A phenylalanine on one of the target's helices offers a binder a broad, nonpolar ring to lean on, in a site that also holds tryptophans, methionines and acidic loops. The target is a polyketide cyclase from Bacteroidota, possibly one domain of the full protein.

Target sequence: MQRDVNRLTAQTLIKAPIEMVWELWTNPVHIGKWNNMSEEWHTPVVENDLRAGGKLYLRMETKDGSEGFDYICNYDEIVMYKKIAHTTSDNRKTTITFVETEEGVRLTEAFEPESETPLDVQQEFCQSILNNFKHYAESTV

Starting design, a 71-residue helical minibinder: MDVLDELSDEVKRILVKAITTGNYEEGREEYIEVMKRRNKVKKPEDLEEYREEFRKLIIKLQRELQQKFPH

Predicted starting complex, target first:
Amino acid sequence: MQRDVNRLTAQTLIKAPIEMVWELWTNPVHIGKWNNMSEEWHTPVVENDLRAGGKLYLRMETKDGSEGFDYICNYDEIVMYKKIAHTTSDNRKTTITFVETEEGVRLTEAFEPESETPLDVQQEFCQSILNNFKHYAESTV
Amino acid sequence: MDVLDELSDEVKRILVKAITTGNYEEGREEYIEVMKRRNKVKKPEDLEEYREEFRKLIIKLQRELQQKFPH
């Protein structure tokens, strides 16, 4: 079945209430802060139309001006406090789930891999971004 | 050309590790140590050139990964 395409996952447990985790994940002001991979980057534009049929748009640039790019994904499904599904321009799907537990919110990002990058690098990179978010969320408390 | 090819897998591993762990200072030091072990550091200014090279490589790899994967 075509739906059995292997997906890669990244997961973390965030010690914060679901309402705060959701707000920090989805609010453009916060996205622009936790989404940078290093001090070399900043994200001057974030637009987030958080609804099925809406889109996320990011403009990311190095602070010295040497590199820059746009990122766009299209939302397929939004279930507040539970699920965000989206599709990137190269037609790869991602599902993000939020599960409340006794110890916090378990955030899982499951995505379709692309063919040019080793699978372990793809997983490790996405995990590192999720770890950045965890740190940001737990420091914001 | 030929020297970079000889170090490409090791250098790639250093760059990917720096990006995925966020430990950029450690990655830079690892990169410099590789250049020293390979006798690439002949003059003091070579260190500065390799530090800048590491920074540029990191930026390029970050762009390639971030624009392709979910965030």

All structures and outcomes described here are computed, and none has been measured. Each step applies mutations to the best design so far and is compared with it.

## Step 1: Positions 55, 65 and 66

With R55W/L65H/Q66N, predicted binding weakens. Binder Trp55 cannot replace arginine's salt bridges to target Glu40 and Asp64. The shorter Asn66 loses glutamine's hydrogen bonds to target Asn35 and its packing against Met37 and Phe125, while binder His65 still touches that ring. Either loss could contribute.

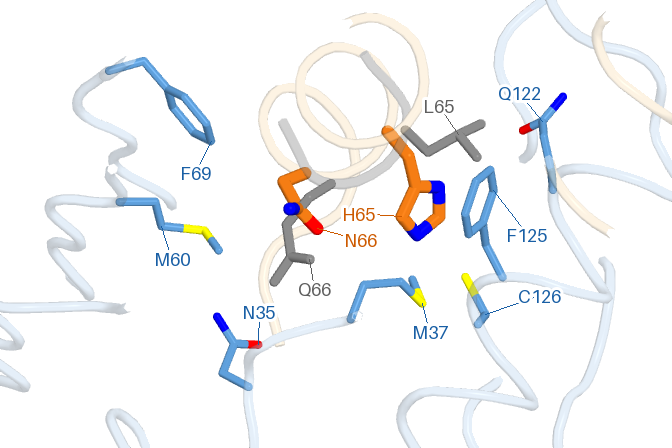
Q66N and L65H near target Asn35, Met37 and Phe125, with old side chains gray, new ones orange and target residues blue. Throughout, dashed lines are the polar contacts of just the one model drawn; the discussion ignores those that don't recur across predictions.

## Step 2: Positions 65, 67 and 71

Binding after L65V/Q67N/H71F is predicted to be reduced. Binder Val65 and Asn67 keep their predecessors' partners, target Phe125 and Phe69. Binder Phe71 reaches target Trp34 and Leu56 but cannot form histidine's hydrogen bond to Asn35, so the added nonpolar contact may come at a price.

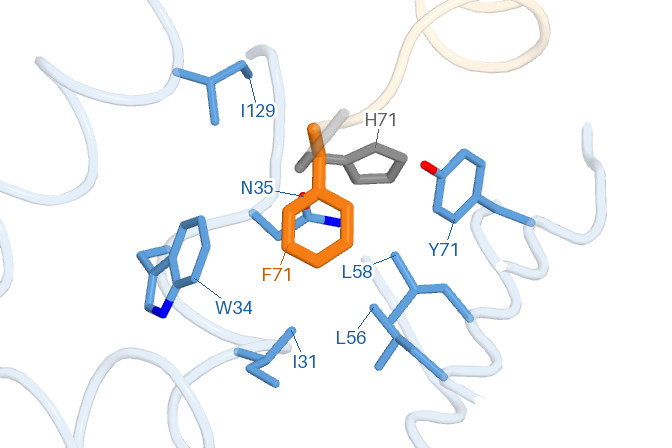
H71F beside target Trp34, Asn35 and Leu56.

## Step 3: Positions 60, 63 and 66

Variant K60G/R63V/Q66P has a far lower predicted affinity, and no reliable bound structure emerges. It removes binder Arg63, which pairs with target Glu67, and the well-connected Gln66. Glycine and proline also tend to destabilize helices, so the binder's main contact helix itself may suffer.

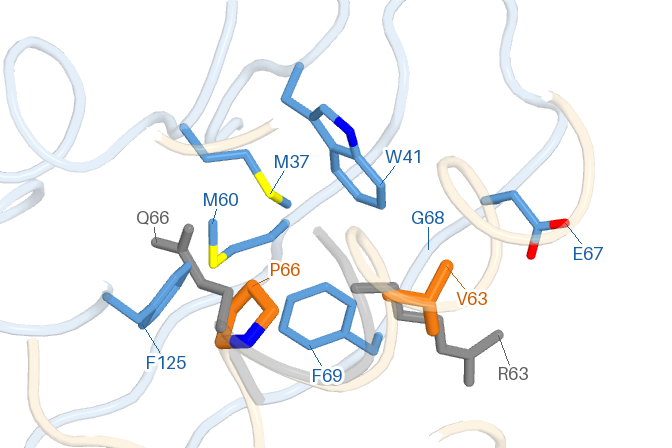
Q66P and R63V, with target Met37, Trp41, Glu67 and Phe69.

## Step 4: Positions 59, 65 and 67

With I59R/L65F/Q67G in place, the binder is expected to bind less well. Its Arg59 gains salt bridges to target Glu40 and Asp64, and its Phe65 adds target Val121. However, binder Gly67 only grazes target Phe69, and binder Gln66 loses its hydrogen bonds to target Asn35. The new charge pairs apparently do not compensate.

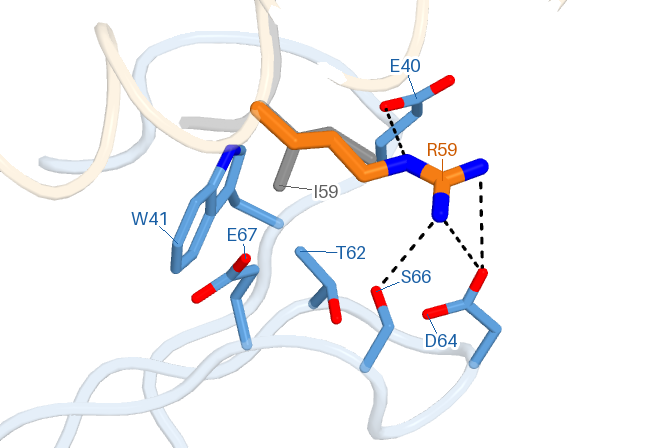
I59R among target Glu40, Thr62, Asp64 and Ser66.

## Step 5: Positions 65, 68 and 69

With L65V/K68Y/F69Q, predicted binding holds steady, and the mutations are not retained. Binder Tyr68 gives up the salt bridge to target Glu116 but keeps the backbone hydrogen bond to Arg92. Binder Gln69 packs less widely than phenylalanine, perhaps offsetting this with a hydrogen bond to the backbone of target Gln122. Binder Val65 still meets target Phe125.

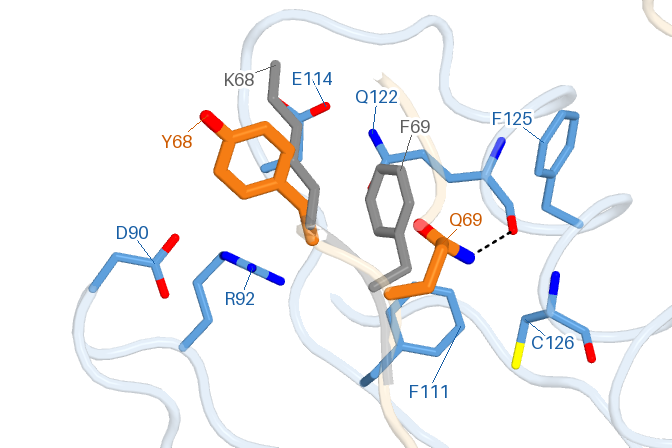
F69Q and K68Y near target Arg92, Glu114, Gln122 and Phe125.

## Step 6: Positions 24, 59 and 62

Modelled binding after Y24L/I59F/Q62D is reduced. Binder Leu24 loses tyrosine's hold on target Met37 and Ser38, and binder Asp62 scarcely reaches target Ser38 and Trp41, to which glutamine was hydrogen bonded. Although binder Phe59 adds packing on target Trp41, the salt bridges of binder Arg55 disappear. Aspartate may also suit this acidic neighborhood poorly.

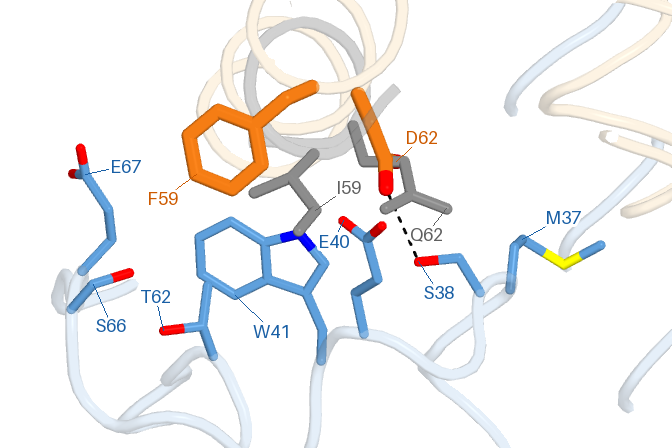
I59F and Q62D around target Ser38, Glu40 and Trp41.

## Step 7: Positions 19, 20 and 70

Variant I19K/T20L/P70K falls far below the best design so far in predicted affinity, and its placement is uncertain. Binder Ile19 had rested on target Phe125, Thr20 on target Glu124, and Pro70 against a patch including target Phe111 and Cys126. Putting lysines against nonpolar surfaces is a plausible cause, though no structure confirms it.

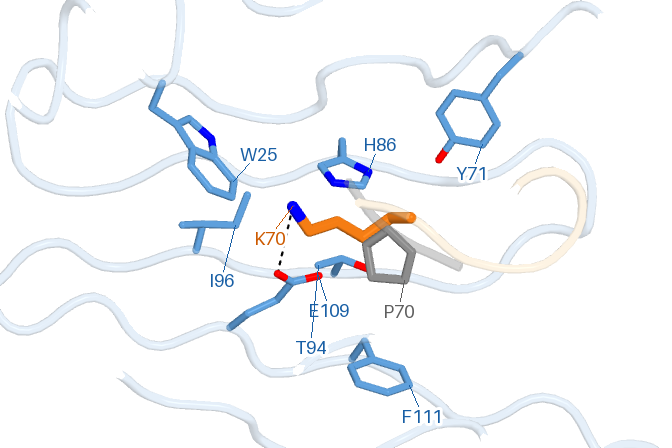
P70K, with target Thr94, Glu109 and Phe111.

## Step 8: Positions 24, 60 and 62

With Y24F/K60V/Q62W in place, the binder is expected to bind about as well, and the starting design stays. Binder Trp62 trades glutamine's hydrogen bonds for wider packing, extending to target Asn36 and Phe125, and the two effects may cancel. Binder Phe24 shifts to target Glu39, while Val60 makes no lasting contact.

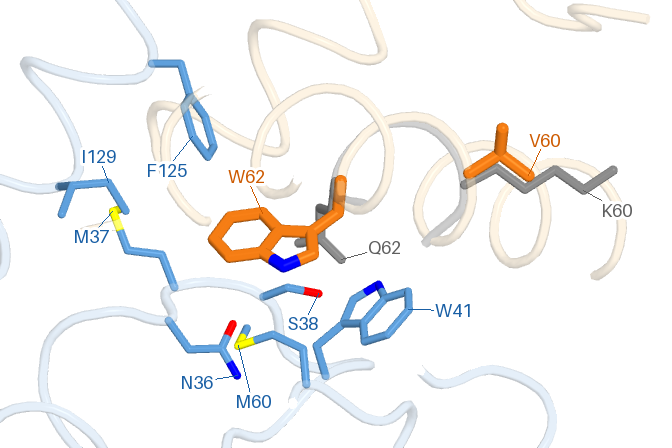
Q62W and K60V, with target Met37, Trp41 and Phe125.

## Step 9: Positions 63, 66 and 69

With R63M/Q66N/F69L, computed binding is essentially unchanged, and nothing is carried forward. Binder Met63 lacks the salt bridge but still lies along target Trp41 and Phe69, suggesting that a long side chain supplies much of what matters there. Binder Asn66 loses its hydrogen bonds but this time keeps target Met37 and Phe125, and binder Leu69 retains target Gln122, Phe125 and Cys126.

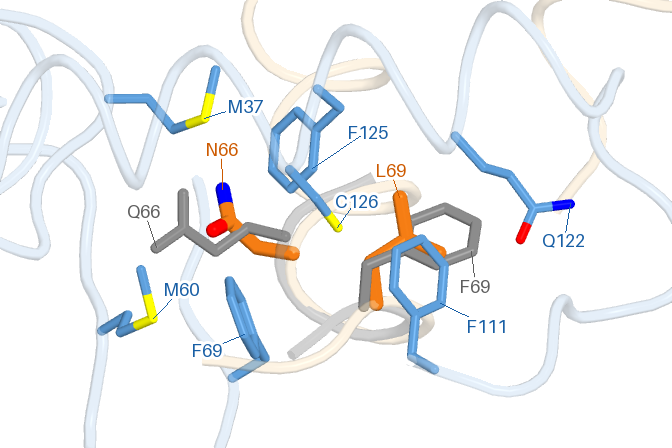
F69L and Q66N near target Met37, Phe125 and Cys126.

## Step 10: Positions 62, 63 and 71

Binding after Q62V/R63K/H71Q is predicted to improve, and this becomes the best design so far. Binder Gln71 leaves target Asn35 and Tyr71 for Trp25, Trp34 and Leu56. Binder Lys63 preserves the salt bridge to target Glu67 and the packing on Trp41 and Phe69. Binder Val62 touches only target Trp41, which now also hydrogen bonds to the backbone of binder Ile59. A closer fit around the tryptophans may explain the gain, but no single mutation can be credited.

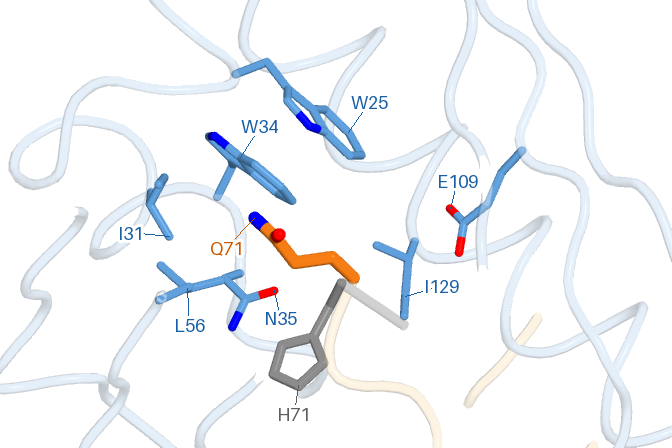
H71Q beside target Trp25, Trp34 and Leu56.

## Step 11: Positions 12, 24 and 44

Variant K12S/Y24F/P44E has a higher predicted affinity, and its mutations join those of step 10. Binder Phe24 still packs against target Ser38, having lost tyrosine's hydrogen bond to the Met37 backbone. Binder positions 12 and 44 have no persistent target contact before or after, so the contacts leave this gain unexplained.

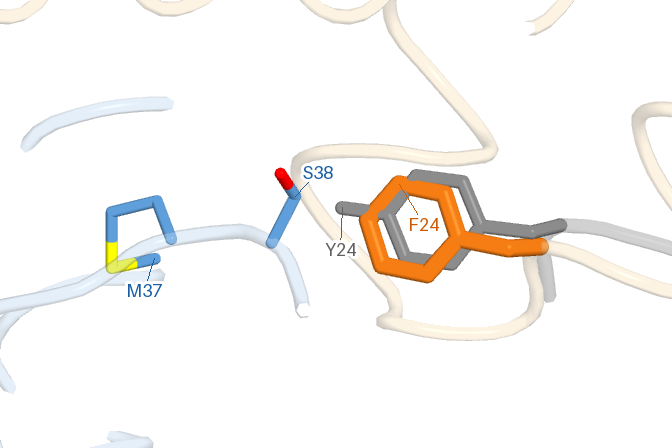
Y24F next to target Met37 and Ser38.

## Step 12: Positions 1, 19 and 69

With M1D/I19Y/F69L in place, the binder is expected to bind far less well. Its Asp1 lets go of target Thr117, its Leu69 loses target Phe111, Glu114 and Cys126, and its bulkier Tyr19 adds target Met37 as binder Gln66 loses it. Because F69L was tolerated in step 9, the drop may depend on the accompanying mutations or the changed background.

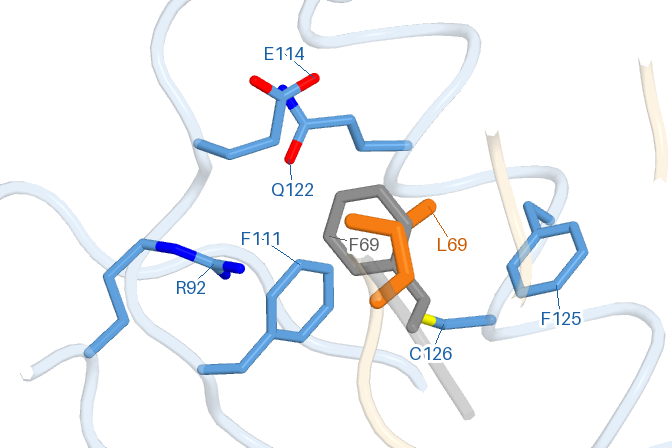
F69L near target Phe111, Glu114, Phe125 and Cys126.

## Step 13: Positions 24, 58 and 66

With F24G/I58Q/Q66N, modelled binding weakens. Binder Gly24 and Gln58 both lose touch with target Ser38. Binder Asn66 gains target Phe69 but gives up Met37 and the hydrogen bond to the Asn35 backbone. Asparagine also missed target Met37 in step 1 but kept it in step 9, hinting that this contact matters.

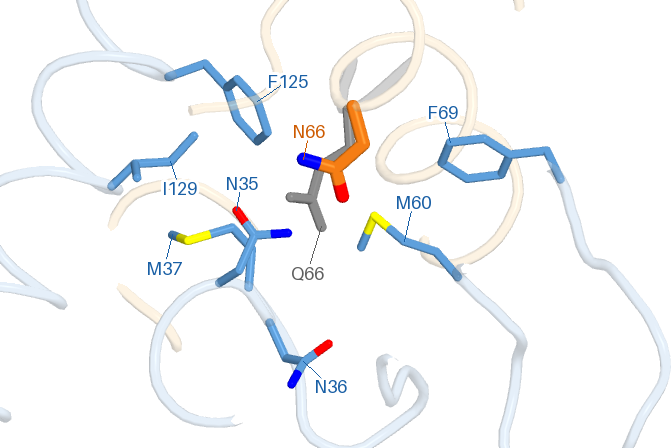
Q66N among target Asn35, Met37, Met60 and Phe69.

## Step 14: Positions 24, 55 and 68

Binding after F24L/R55M/K68E is predicted to be reduced. Binder Met55 forfeits the salt bridges to target Glu40 and Asp64, and binder Leu24 only brushes target Ser38. Binder Glu68 exchanges lysine's partners, target Glu114 and Glu116, for Arg92, but sits close to the like-charged Asp90. Both acidic patches thus lose a complementary charge, a likely cost.

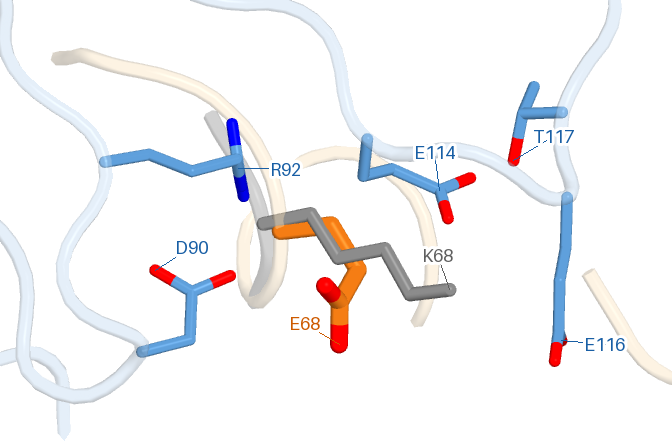
K68E near target Asp90, Arg92, Glu114 and Glu116.

## Step 15: Positions 19, 59 and 70

Variant I19V/I59L/P70R has a lower predicted affinity. Binder Val19 stays on target Phe125, and binder Arg70 extends proline's contacts to target Trp34 and Leu58, at the possible cost of burying a charge. Binder Leu59 loses target Glu67 and Trp41, including the backbone hydrogen bond, suggesting that isoleucine's shape fits better.

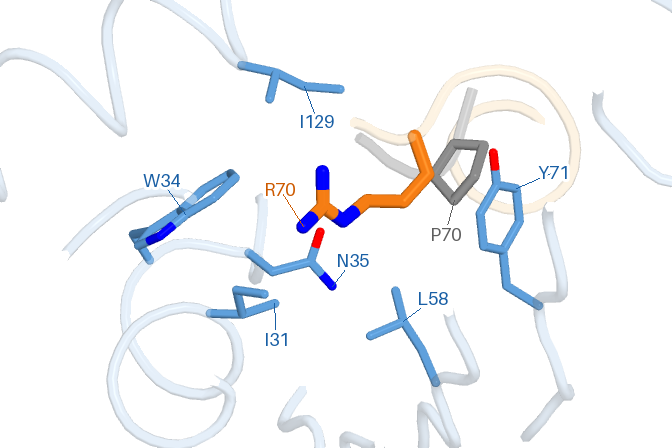
P70R among target Trp34, Asn35, Leu58 and Tyr71.

## Step 16: Positions 4, 63 and 68

With L4M/K63R/K68V in place, the binder is expected to bind much more weakly, and it shifts on the target. Binder Val68 leaves target Arg92, Glu114 and Glu116 for Glu109 and Cys126. Binder Arg63 abandons target Trp41, Glu67 and Phe69, and binder Met4 has no steady partner. Arginine made those contacts in the starting design, so their loss probably reflects the overall displacement.

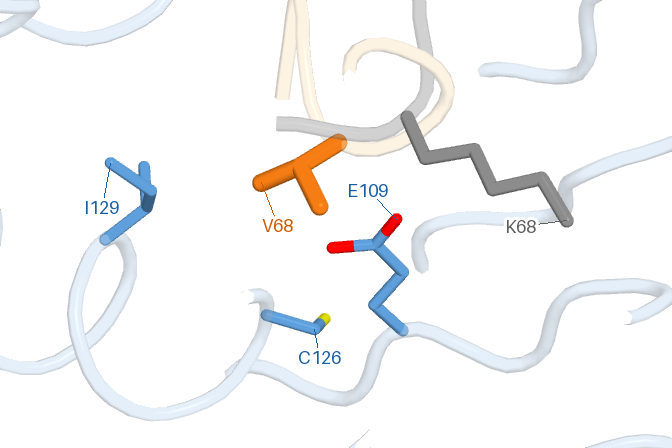
K68V near target Glu109, Cys126 and Ile129, with the old binder superimposed on the new pose.

## Step 17: Positions 19, 63 and 71

With I19M/K63A/Q71L, predicted binding weakens. Binder Met19 remains on target Phe125, and binder Leu71 keeps target Trp34 while exchanging Trp25 for Asn35 and Leu56. Binder Ala63 still touches target Trp41 but loses Phe69 and the Glu67 salt bridge, consistent with a need for length at this position.

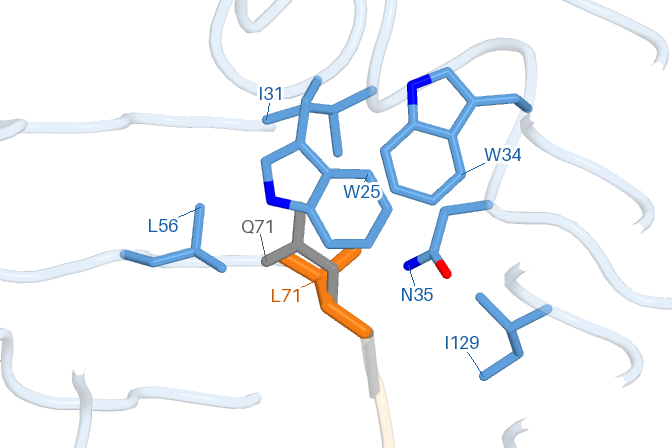
Q71L beside target Trp25, Trp34, Asn35 and Leu56.

## The final design and its target

The best design overall is that of step 11, carrying K12S/Y24F/P44E/Q62V/R63K/H71Q. It is predicted to bind far better than the starting design, with a confidently modelled interface.

Final sequence: MDVLDELSDEVSRILVKAITTGNFEEGREEYIEVMKRRNKVKKEEDLEEYREEFRKLIIKLVKELQQKFPQ

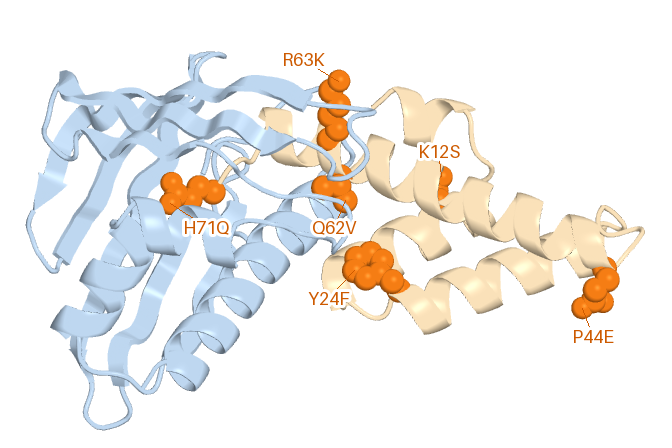
The final complex, with the target pale blue, the binder pale orange and side chains that differ from the start as orange spheres.

Since mutations always came in groups, the preferences at individual positions are inferences. The predictions favor nonpolar cover for target Phe125, supplied by binder Ile19, Leu65 and Phe69, although valine at 65 and leucine or glutamine at 69 can be tolerated. Around target Trp41, they favor isoleucine at binder position 59, a compact valine at 62, and a long side chain at 63, preferably lysine paired with target Glu67.

Binder Gln66 spans target Asn35, Met37, Met60 and Phe125, a reach that asparagine matches only in part. Positive charges at binder positions 55 and 68 suit target Glu40/Asp64 and Glu114/Glu116, respectively, though tyrosine at 68 can be accommodated. An aromatic ring is favored at binder position 24, as are proline at 70 and glutamine at 71, the last lying against target Trp25 and Trp34.

The predictions argue against glycine or proline in the stretch of the binder's main helix that faces the target, acidic residues at 62 or 68, short side chains at 63, basic residues at 70, and any of the replacements tried for Ile19 or Ile59.